# Changing a nanobody against a Hymenobacter DUF4142 protein

The starting design is a nanobody (VHH) that lies across helices of its target, a DUF4142 domain-containing protein from Hymenobacter. Every structure and binding outcome here comes from computation rather than experiment.

Target: MRGSLLLSFPSRPLLFSLAVAWLTACSSDGGGKDAVESATAQNESKISSADVTEKQEADARFLVKTTSNALLEVELAKLAQARATTPAVRAYGTRLVQNRLDLLAALRTLADAKKLALPAALGADEQAAYHEVSTKTGNELDKSIMKLLVKAQKQDDNAFDDMKDDAYDGDIRGFAAKYQRPVSEELDGAKEVADVTDDLP

Starting nanobody: EVQLVESGGGLVQPGGSLTLSCAASGFTISSYSLAWYRQAPGKKRELVAGVSSDGFTVYMDSVKGRFTISRDNAKNSVYLQMNSLRAEDTAVYYCAAARAGFGEEFYWGQGTLVTVSS

Predicted starting complex, target first:
Amino acid sequence: MRGSLLLSFPSRPLLFSLAVAWLTACSSDGGGKDAVESATAQNESKISSADVTEKQEADARFLVKTTSNALLEVELAKLAQARATTPAVRAYGTRLVQNRLDLLAALRTLADAKKLALPAALGADEQAAYHEVSTKTGNELDKSIMKLLVKAQKQDDNAFDDMKDDAYDGDIRGFAAKYQRPVSEELDGAKEVADVTDDLP
Amino acid sequence: EVQLVESGGGLVQPGGSLTLSCAASGFTISSYSLAWYRQAPGKKRELVAGVSSDGFTVYMDSVKGRFTISRDNAKNSVYLQMNSLRAEDTAVYYCAAARAGFGEEFYWGQGTLVTVSS
Repeated sequence: MRGSLLLSFPSRPLLFSLAVAWLTACSSDGGGKDAVESATAQNESKISSADVTEKQEADARFLVKTTSNALLEVELAKLAQARATTPAVRAYGTRLVQNRLDLLAALRTLADAKKLALPAALGADEQAAYHEVSTKTGNELDKSIMKLLVKAQKQDDNAFDDMKDDAYDGDIRGFAAKYQRPVSEELDGAKEVADVTDDLP
Repeated sequence: EVQLVESGGGLVQPGGSLTLSCAASGFTISSYSLAWYRQAPGKKRELVAGVSSDGFTVYMDSVKGRFTISRDNAKNSVYLQMNSLRAEDTAVYYCAAARAGFGEEFYWGQGTLVTVSS
């Protein structure tokens, strides 16, 4: 039985001419322009081809930032599953991986509908943050994972809370409204686990 | 073996309706984002409609109010109801299933042709 998860794509669409230069942290291939910068630049070019408004640019930045945070959260959750020693951290990581993969899939179809680009890999800042955490072991690893997850999820919680009312595009506003509560609930869960890790020696 | 199999395409007059179906096998769709894409001759493949695992739906602007995506997790299937069809809707329609993340890829169907012609 071949359980390969890598399916042959139909050789369409051209969107697959992959700027997926995803390598962990150390790749110099993105040295001049990281994945977040690339997506931002593509969206600015697309928006400048139409009547540009600050609100349309804010919509695009919301999607790019949310995607970037979710990509980082997936990698941190995988790190927690693989290397954390605190059972609560491992259990939280397992649930968060699924939750953020679901969010990323919804972001992809939304961005496609709006003709907006999203980052396909961690940007330089996210790679540096992940690398710093990944060099740790034991209790320090568990503390650092949870601290960074809480930070990223606070950013998500604030952004979703703002954009559920303020997004210019109605579908982006509806997306923020749909996911605001799940995002807030995941943050509450992260804070509870962070309280456990804060007490570690 | 993962498969997505579309059906329901065909020839229809402007103003008519079609329902596309996509049956998944080899995996359970419940945790996947599902979508319909289309490709007209000489054009890029474009998103028509999507539905997340949590039920969030999105449509391209030109089909809003005319097309409805739905999923039936119990039947492992996704549907596209197409009403008020126009000549510009003529394309090959593809079903897609996605889970985002590193190493995750779209699963694609083979496509079903929809022709809107008088």

In the binder's CDR2, Phe56 rests against target Leu110, Phe175, Lys178 and Tyr179, with binder Val58 alongside. Framework Tyr37 hydrogen-bonds to target Asp112, while CDR3 reaches target residues including Gln98, Ala105 and Arg108. Each trial is compared with the reference, the best design up to that point.

## G103L

Binder Gly103, in CDR3, has no lasting contact with the target. Is G103L worth pursuing for binding?

No, it is predicted to bind far worse, and no reliable pose emerges. The contacts don't explain this, though the loop may need glycine's flexibility.

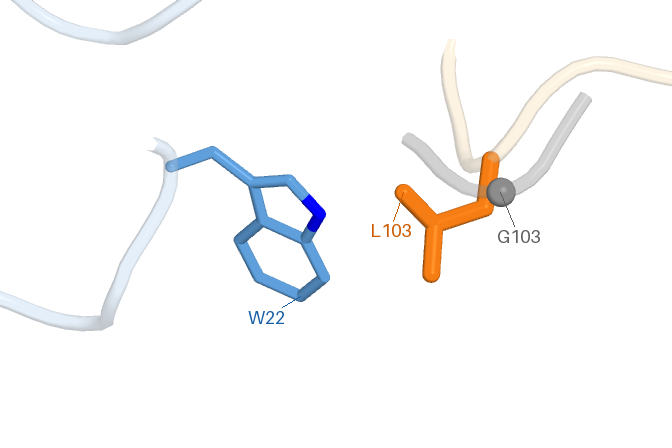
G103L is laid onto the earlier pose near target Trp22, with the old residue gray, the new one orange and the target blue. Only one of the repeated predictions is pictured each time, with dashes for its possible hydrogen bonds; a bond that most other predictions lack is treated as absent in the text.

## S53R

Binder Ser53, in CDR2, only grazes target Asp102. What would you expect from S53R?

Expect weaker binding, with no dependable placement in the model. Arginine could in principle pair with the aspartate, but it may be too bulky here.

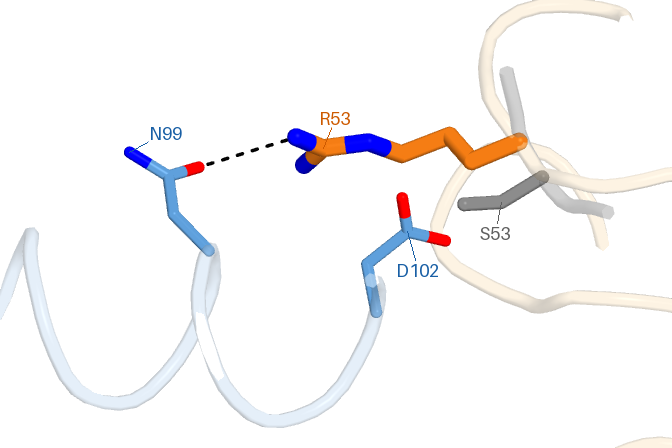
S53R is shown with target Asn99 and Asp102.

## A98F

Binder Ala98, in CDR3, lightly brushes target Ala105 and Arg108. True or false: A98F would favor binding?

True, as predicted, and this variant becomes the reference. The pose shifts, and the ring settles against target Ala105 and Thr109, probably filling space that alanine leaves open.

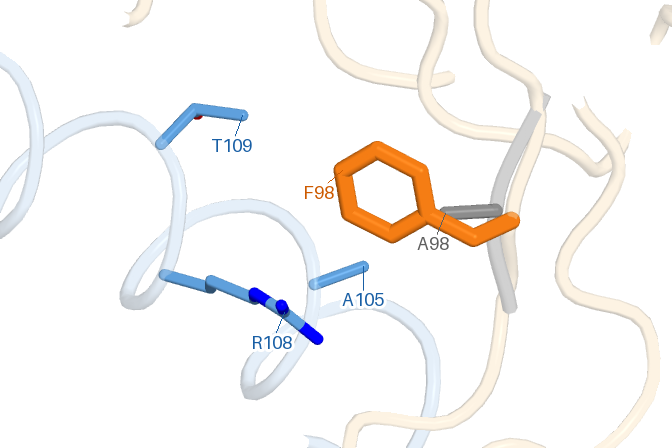
A98F is shown with target Ala105, Arg108 and Thr109.

## G103L on the A98F design

Binder Gly103 still has no regular partner on the target. Is G103L worth pursuing in this setting?

No, predicted binding is worse. Leucine finds no partner either, the pose moves, and binder Glu104 loses a salt bridge to target Lys78. Glycine may permit a loop shape that positions its neighbor.

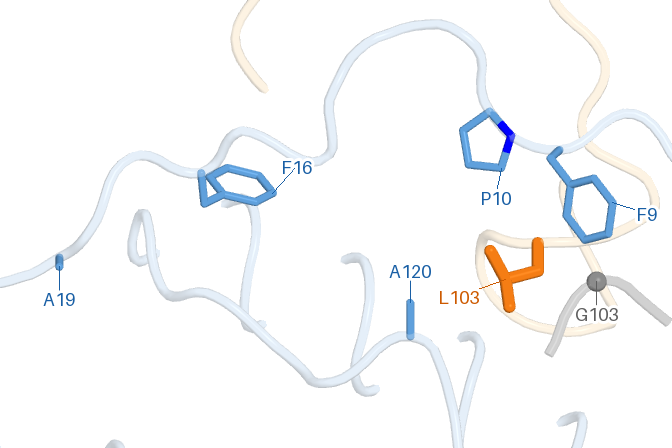
G103L appears with target Phe9, Pro10, Phe16, Ala19 and Ala120.

## S33G

Binder Ser33, in CDR1, sits against target Ala105. What would you expect from S33G?

Expect much weaker binding. The model finds no convincing pose. Removing the side chain probably costs a close fit against the helix and may loosen the binder's backbone.

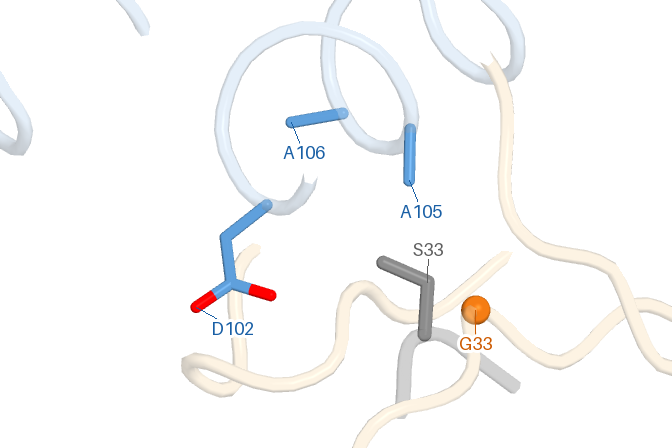
S33G is shown with target Asp102, Ala105 and Ala106.

## F56I

Binder Phe56 nestles among target Leu110, Phe175, Lys178 and Tyr179. True or false: F56I would favor binding?

False; it is predicted to disfavor binding heavily, leaving the pose uncertain. Isoleucine is also hydrophobic, but its shorter, branched shape likely cannot cover this partly aromatic patch as a flat ring does.

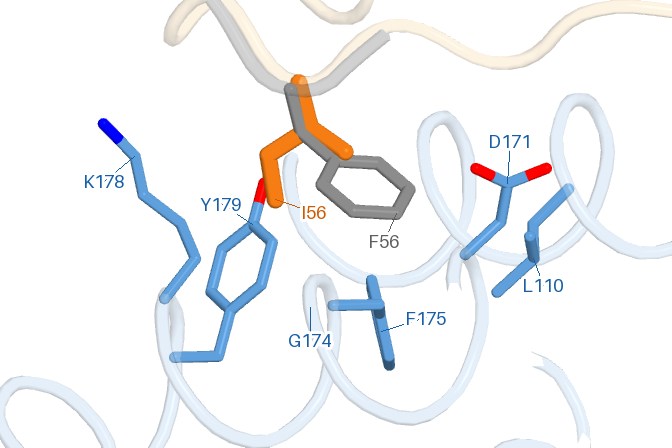
F56I appears among target Leu110, Phe175, Lys178 and Tyr179.

## F106E

Binder Phe106, in CDR3, touches target Arg108 in the starting design but holds no consistent contact in the reference. Is F106E worth pursuing?

Yes, it is predicted to bind far better, and it joins A98F in the reference. Glu106 forms a salt bridge with target Arg108. That pairing apparently outweighs the loss of binder Phe98's contact with target Ala105 and binder Glu104's bridge to target Lys78.

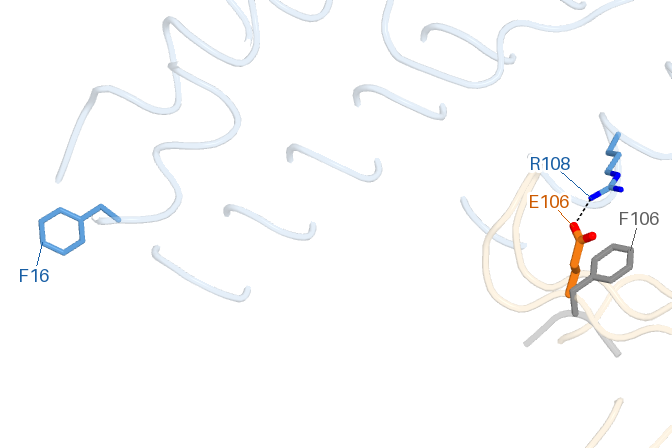
F106E is shown with target Phe16 and Arg108.

## R99E

Binder Arg99, in CDR3, makes a salt bridge with target Asp102. What would you expect from R99E?

Expect far weaker binding, and no trustworthy pose. Reversing the charge probably sets up repulsion with the aspartate.

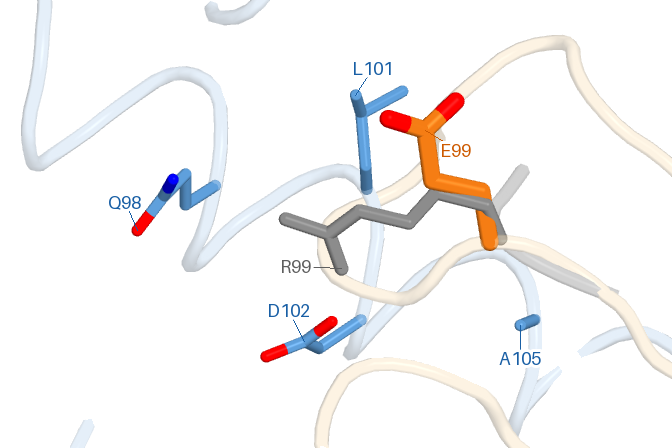
R99E is laid onto the earlier pose beside target Gln98, Leu101, Asp102 and Ala105.

## R99Q

True or false: R99Q, which gives target Asp102 a neutral neighbor in place of binder Arg99, would favor binding?

False; predicted binding is about the same, and arginine stays. Glutamine only skims target Gln98, Leu101, Asp102 and Ala105. The salt bridge thus seems dispensable when a fairly long, uncharged polar side chain stands in.

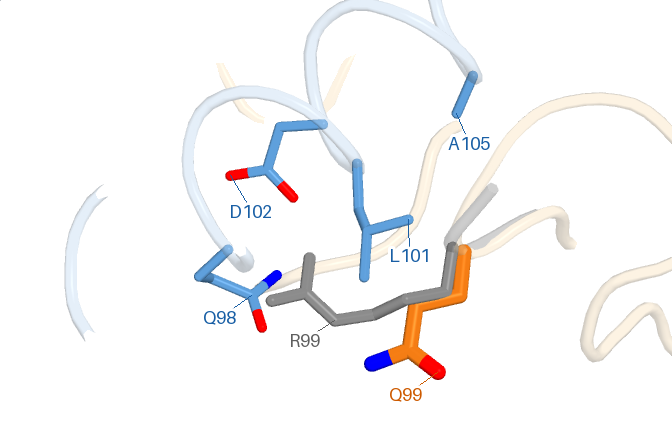
R99Q is shown with target Gln98, Leu101, Asp102 and Ala105.

## S33A

S33A removes the hydroxyl from binder Ser33, which leans on target Ala105. Is it worth pursuing?

Not for binding, which is essentially unchanged in the model, so serine stays. Alanine keeps the same contact. Set beside glycine's result, this suggests that a small side chain matters more than the hydroxyl.

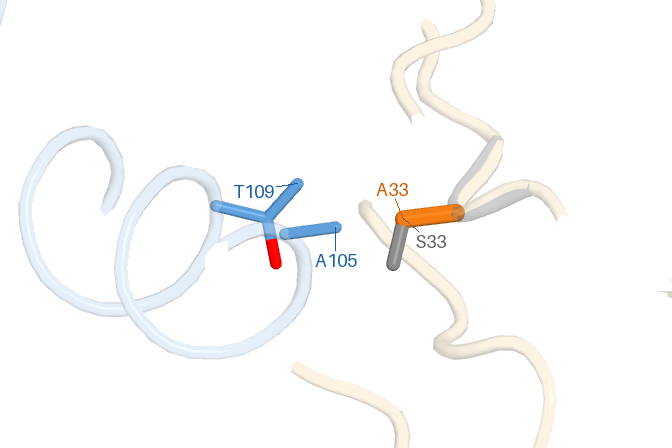
S33A appears with target Ala105 and Thr109, the old binder laid onto the new pose.

## R99T

What would you expect if R99T replaced binder Arg99, the partner of target Asp102, with threonine?

Expect weaker binding. Threonine makes only faint contact with target Leu101 and Ala105. Since neutral glutamine is tolerated, short reach or branching is a likelier cause than lost charge.

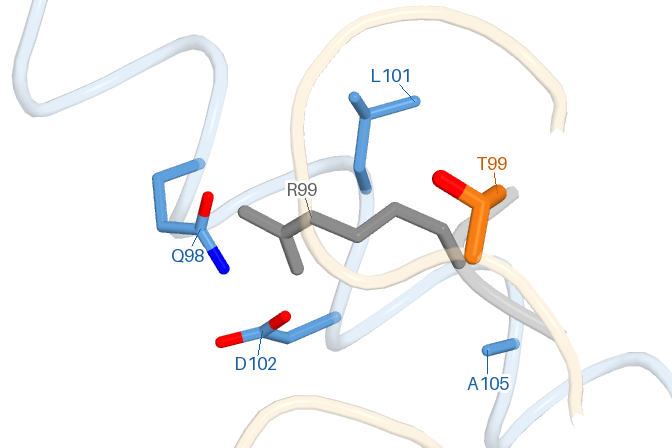
R99T is shown with target Gln98, Leu101, Asp102 and Ala105.

## A100G

Binder Ala100, in CDR3, just reaches target Leu101, Leu104 and Ala105. True or false: A100G would favor binding?

True, according to the prediction, and the reference now carries A98F+F106E+A100G. The backbone of Gly100 hydrogen-bonds to that of target Leu101. Dropping the methyl group probably lets the loop approach or turn as this bond requires.

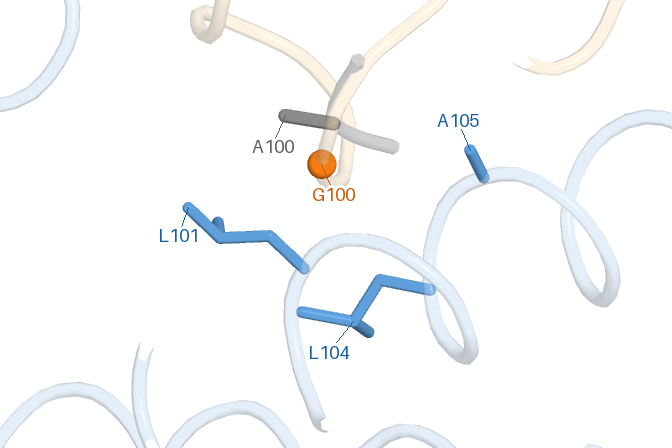
A100G appears with target Leu101, Leu104 and Ala105, the old binder laid onto the new pose.

## Y59L

Binder Tyr59, in CDR2, has only glancing contact with target Ala113 and Asp171. Is Y59L worth pursuing?

Not for binding; the prediction hardly moves, and the change is dropped. Leucine still grazes target Asp171. Binder Phe56 gains contact with target Leu110, but binder Asp61 nears the like-charged target Asp171, and binder Glu46 loses its salt bridge to target Lys115. These effects may cancel.

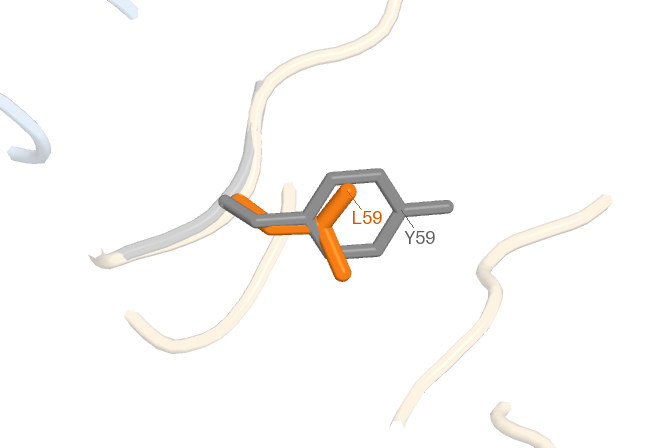
Y59L is shown with no target residue near enough to draw.

## F102W

Binder Phe102, in CDR3, now lies against target Arg108 and Ala120. What would you expect from F102W?

Expect roughly unchanged binding, so phenylalanine stays. Tryptophan keeps those contacts and adds target Asp112, but the smaller ring may already supply the useful packing.

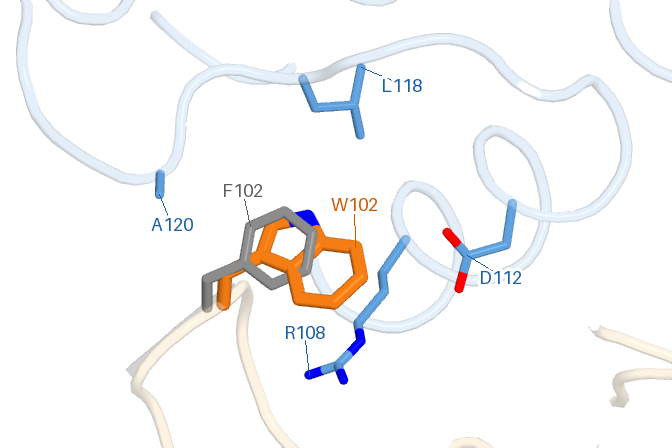
F102W appears with target Arg108, Asp112, Leu118 and Ala120, the old binder laid onto the new pose.

## F98Y

Binder Phe98 now presses on target Arg108 and Thr109. True or false: F98Y would favor binding?

False; computed binding is about level, and the reference stands. Tyrosine lies against target Ala105 and Arg108 and hydrogen-bonds to target Thr109, which binder Val58 now also touches. The new bond may only repay the cost of taking the hydroxyl out of water.

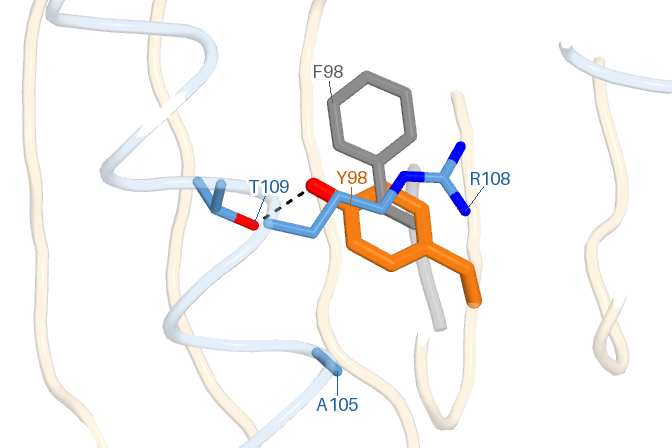
F98Y is shown with target Ala105, Arg108 and Thr109.

## S33Y

S33Y puts an aromatic ring where binder Ser33 meets target Ala105. Is it worth pursuing?

No, it is predicted to bind far worse. Tyrosine contacts target Ala105, Ala106 and Thr109, hydrogen-bonding to the last, but the pose shifts. Binder Asp54 loses its packing against target Tyr179, as does binder Val58 against target Ala113 and Asp171. Binder Asp61 gains a salt bridge to target Lys114 while nearing the like-charged Asp171. The large ring seems to pry CDR2 out of place.

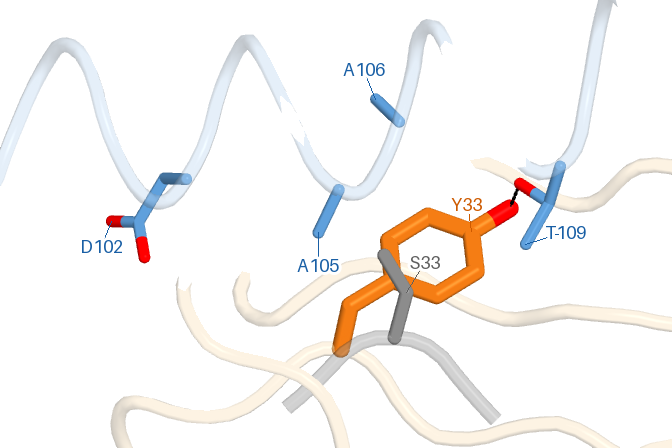
S33Y is shown with target Asp102, Ala105, Ala106 and Thr109.

## E105I

Binder Glu105, in CDR3, makes no sustained contact with the target. What would you expect from E105I?

Expect weaker binding. Isoleucine meets target Arg108, and binder Phe56 and Val58 gain contact with target Leu110 and Thr109, respectively. However, binder Arg99 loses its hold on target Leu101 and Asp102. Given how well R99Q is tolerated, that loss may not be the whole explanation.

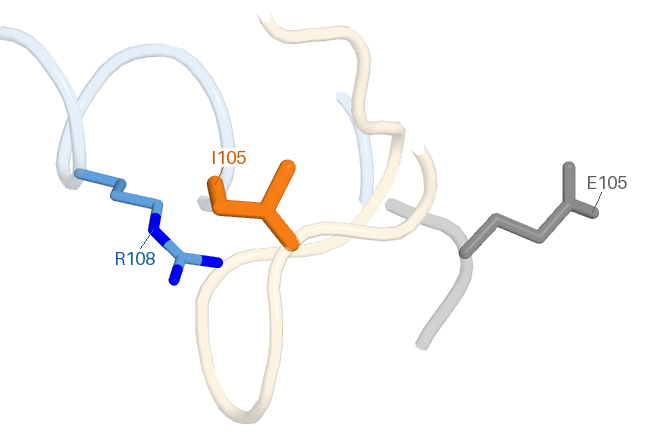
E105I appears with target Arg108, the old binder laid onto the new pose.

## V58K

Binder Val58, in CDR2, fits against target Leu110, Ala113 and Asp171. True or false: V58K would favor binding?

False; predicted binding falls sharply, and no credible pose is found. Despite the nearby aspartate, a long, charged lysine probably cannot fit this snug, largely nonpolar spot.

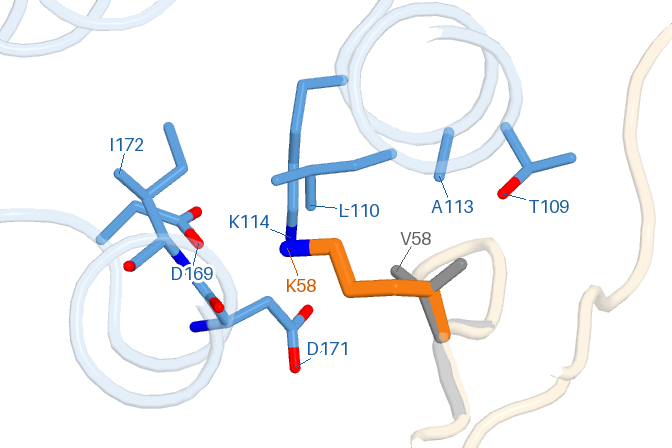
V58K is laid onto the earlier pose near target Leu110, Ala113, Lys114 and Asp171.

## What does this target want from a binder?

The best design carries A98F+A100G+F106E and is predicted to bind far better than the start, with a confidently modelled interface.

Final nanobody: EVQLVESGGGLVQPGGSLTLSCAASGFTISSYSLAWYRQAPGKKRELVAGVSSDGFTVYMDSVKGRFTISRDNAKNSVYLQMNSLRAEDTAVYYCAAFRGGFGEEEYWGQGTLVTVSS

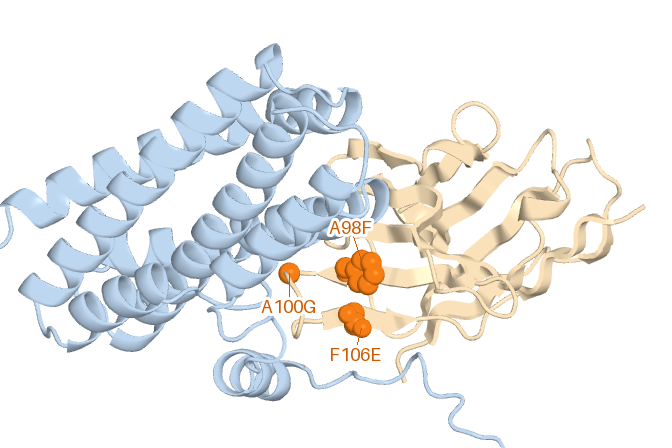
The whole final complex shows the target in pale blue, the binder in pale orange and the changed side chains as orange spheres.

The predictions favor a CDR2 anchored by an aromatic ring at binder position 56, against target Phe175, Lys178 and Tyr179, and a compact nonpolar residue at 58, against target Leu110 and Ala113. Binder position 33 suits a small side chain, serine or alanine. Framework Tyr37, Glu46, Leu47 and Lys64 add contacts, though no trial changes them.

In CDR3, they favor phenylalanine or tyrosine at 98 by target Thr109, glycine at 100 for a backbone bond to target Leu101, and glutamate at 106 facing target Arg108. Binder position 99 accepts arginine or glutamine, and 102 accepts phenylalanine or tryptophan.

On the binder, the predictions argue against glycine or a bulky ring at 33, arginine at 53, isoleucine at 56, lysine at 58, glutamate or threonine at 99, leucine at 103 and isoleucine at 105. Extra contacts alone do not ensure better predicted binding, especially when making them displaces the rest of the interface.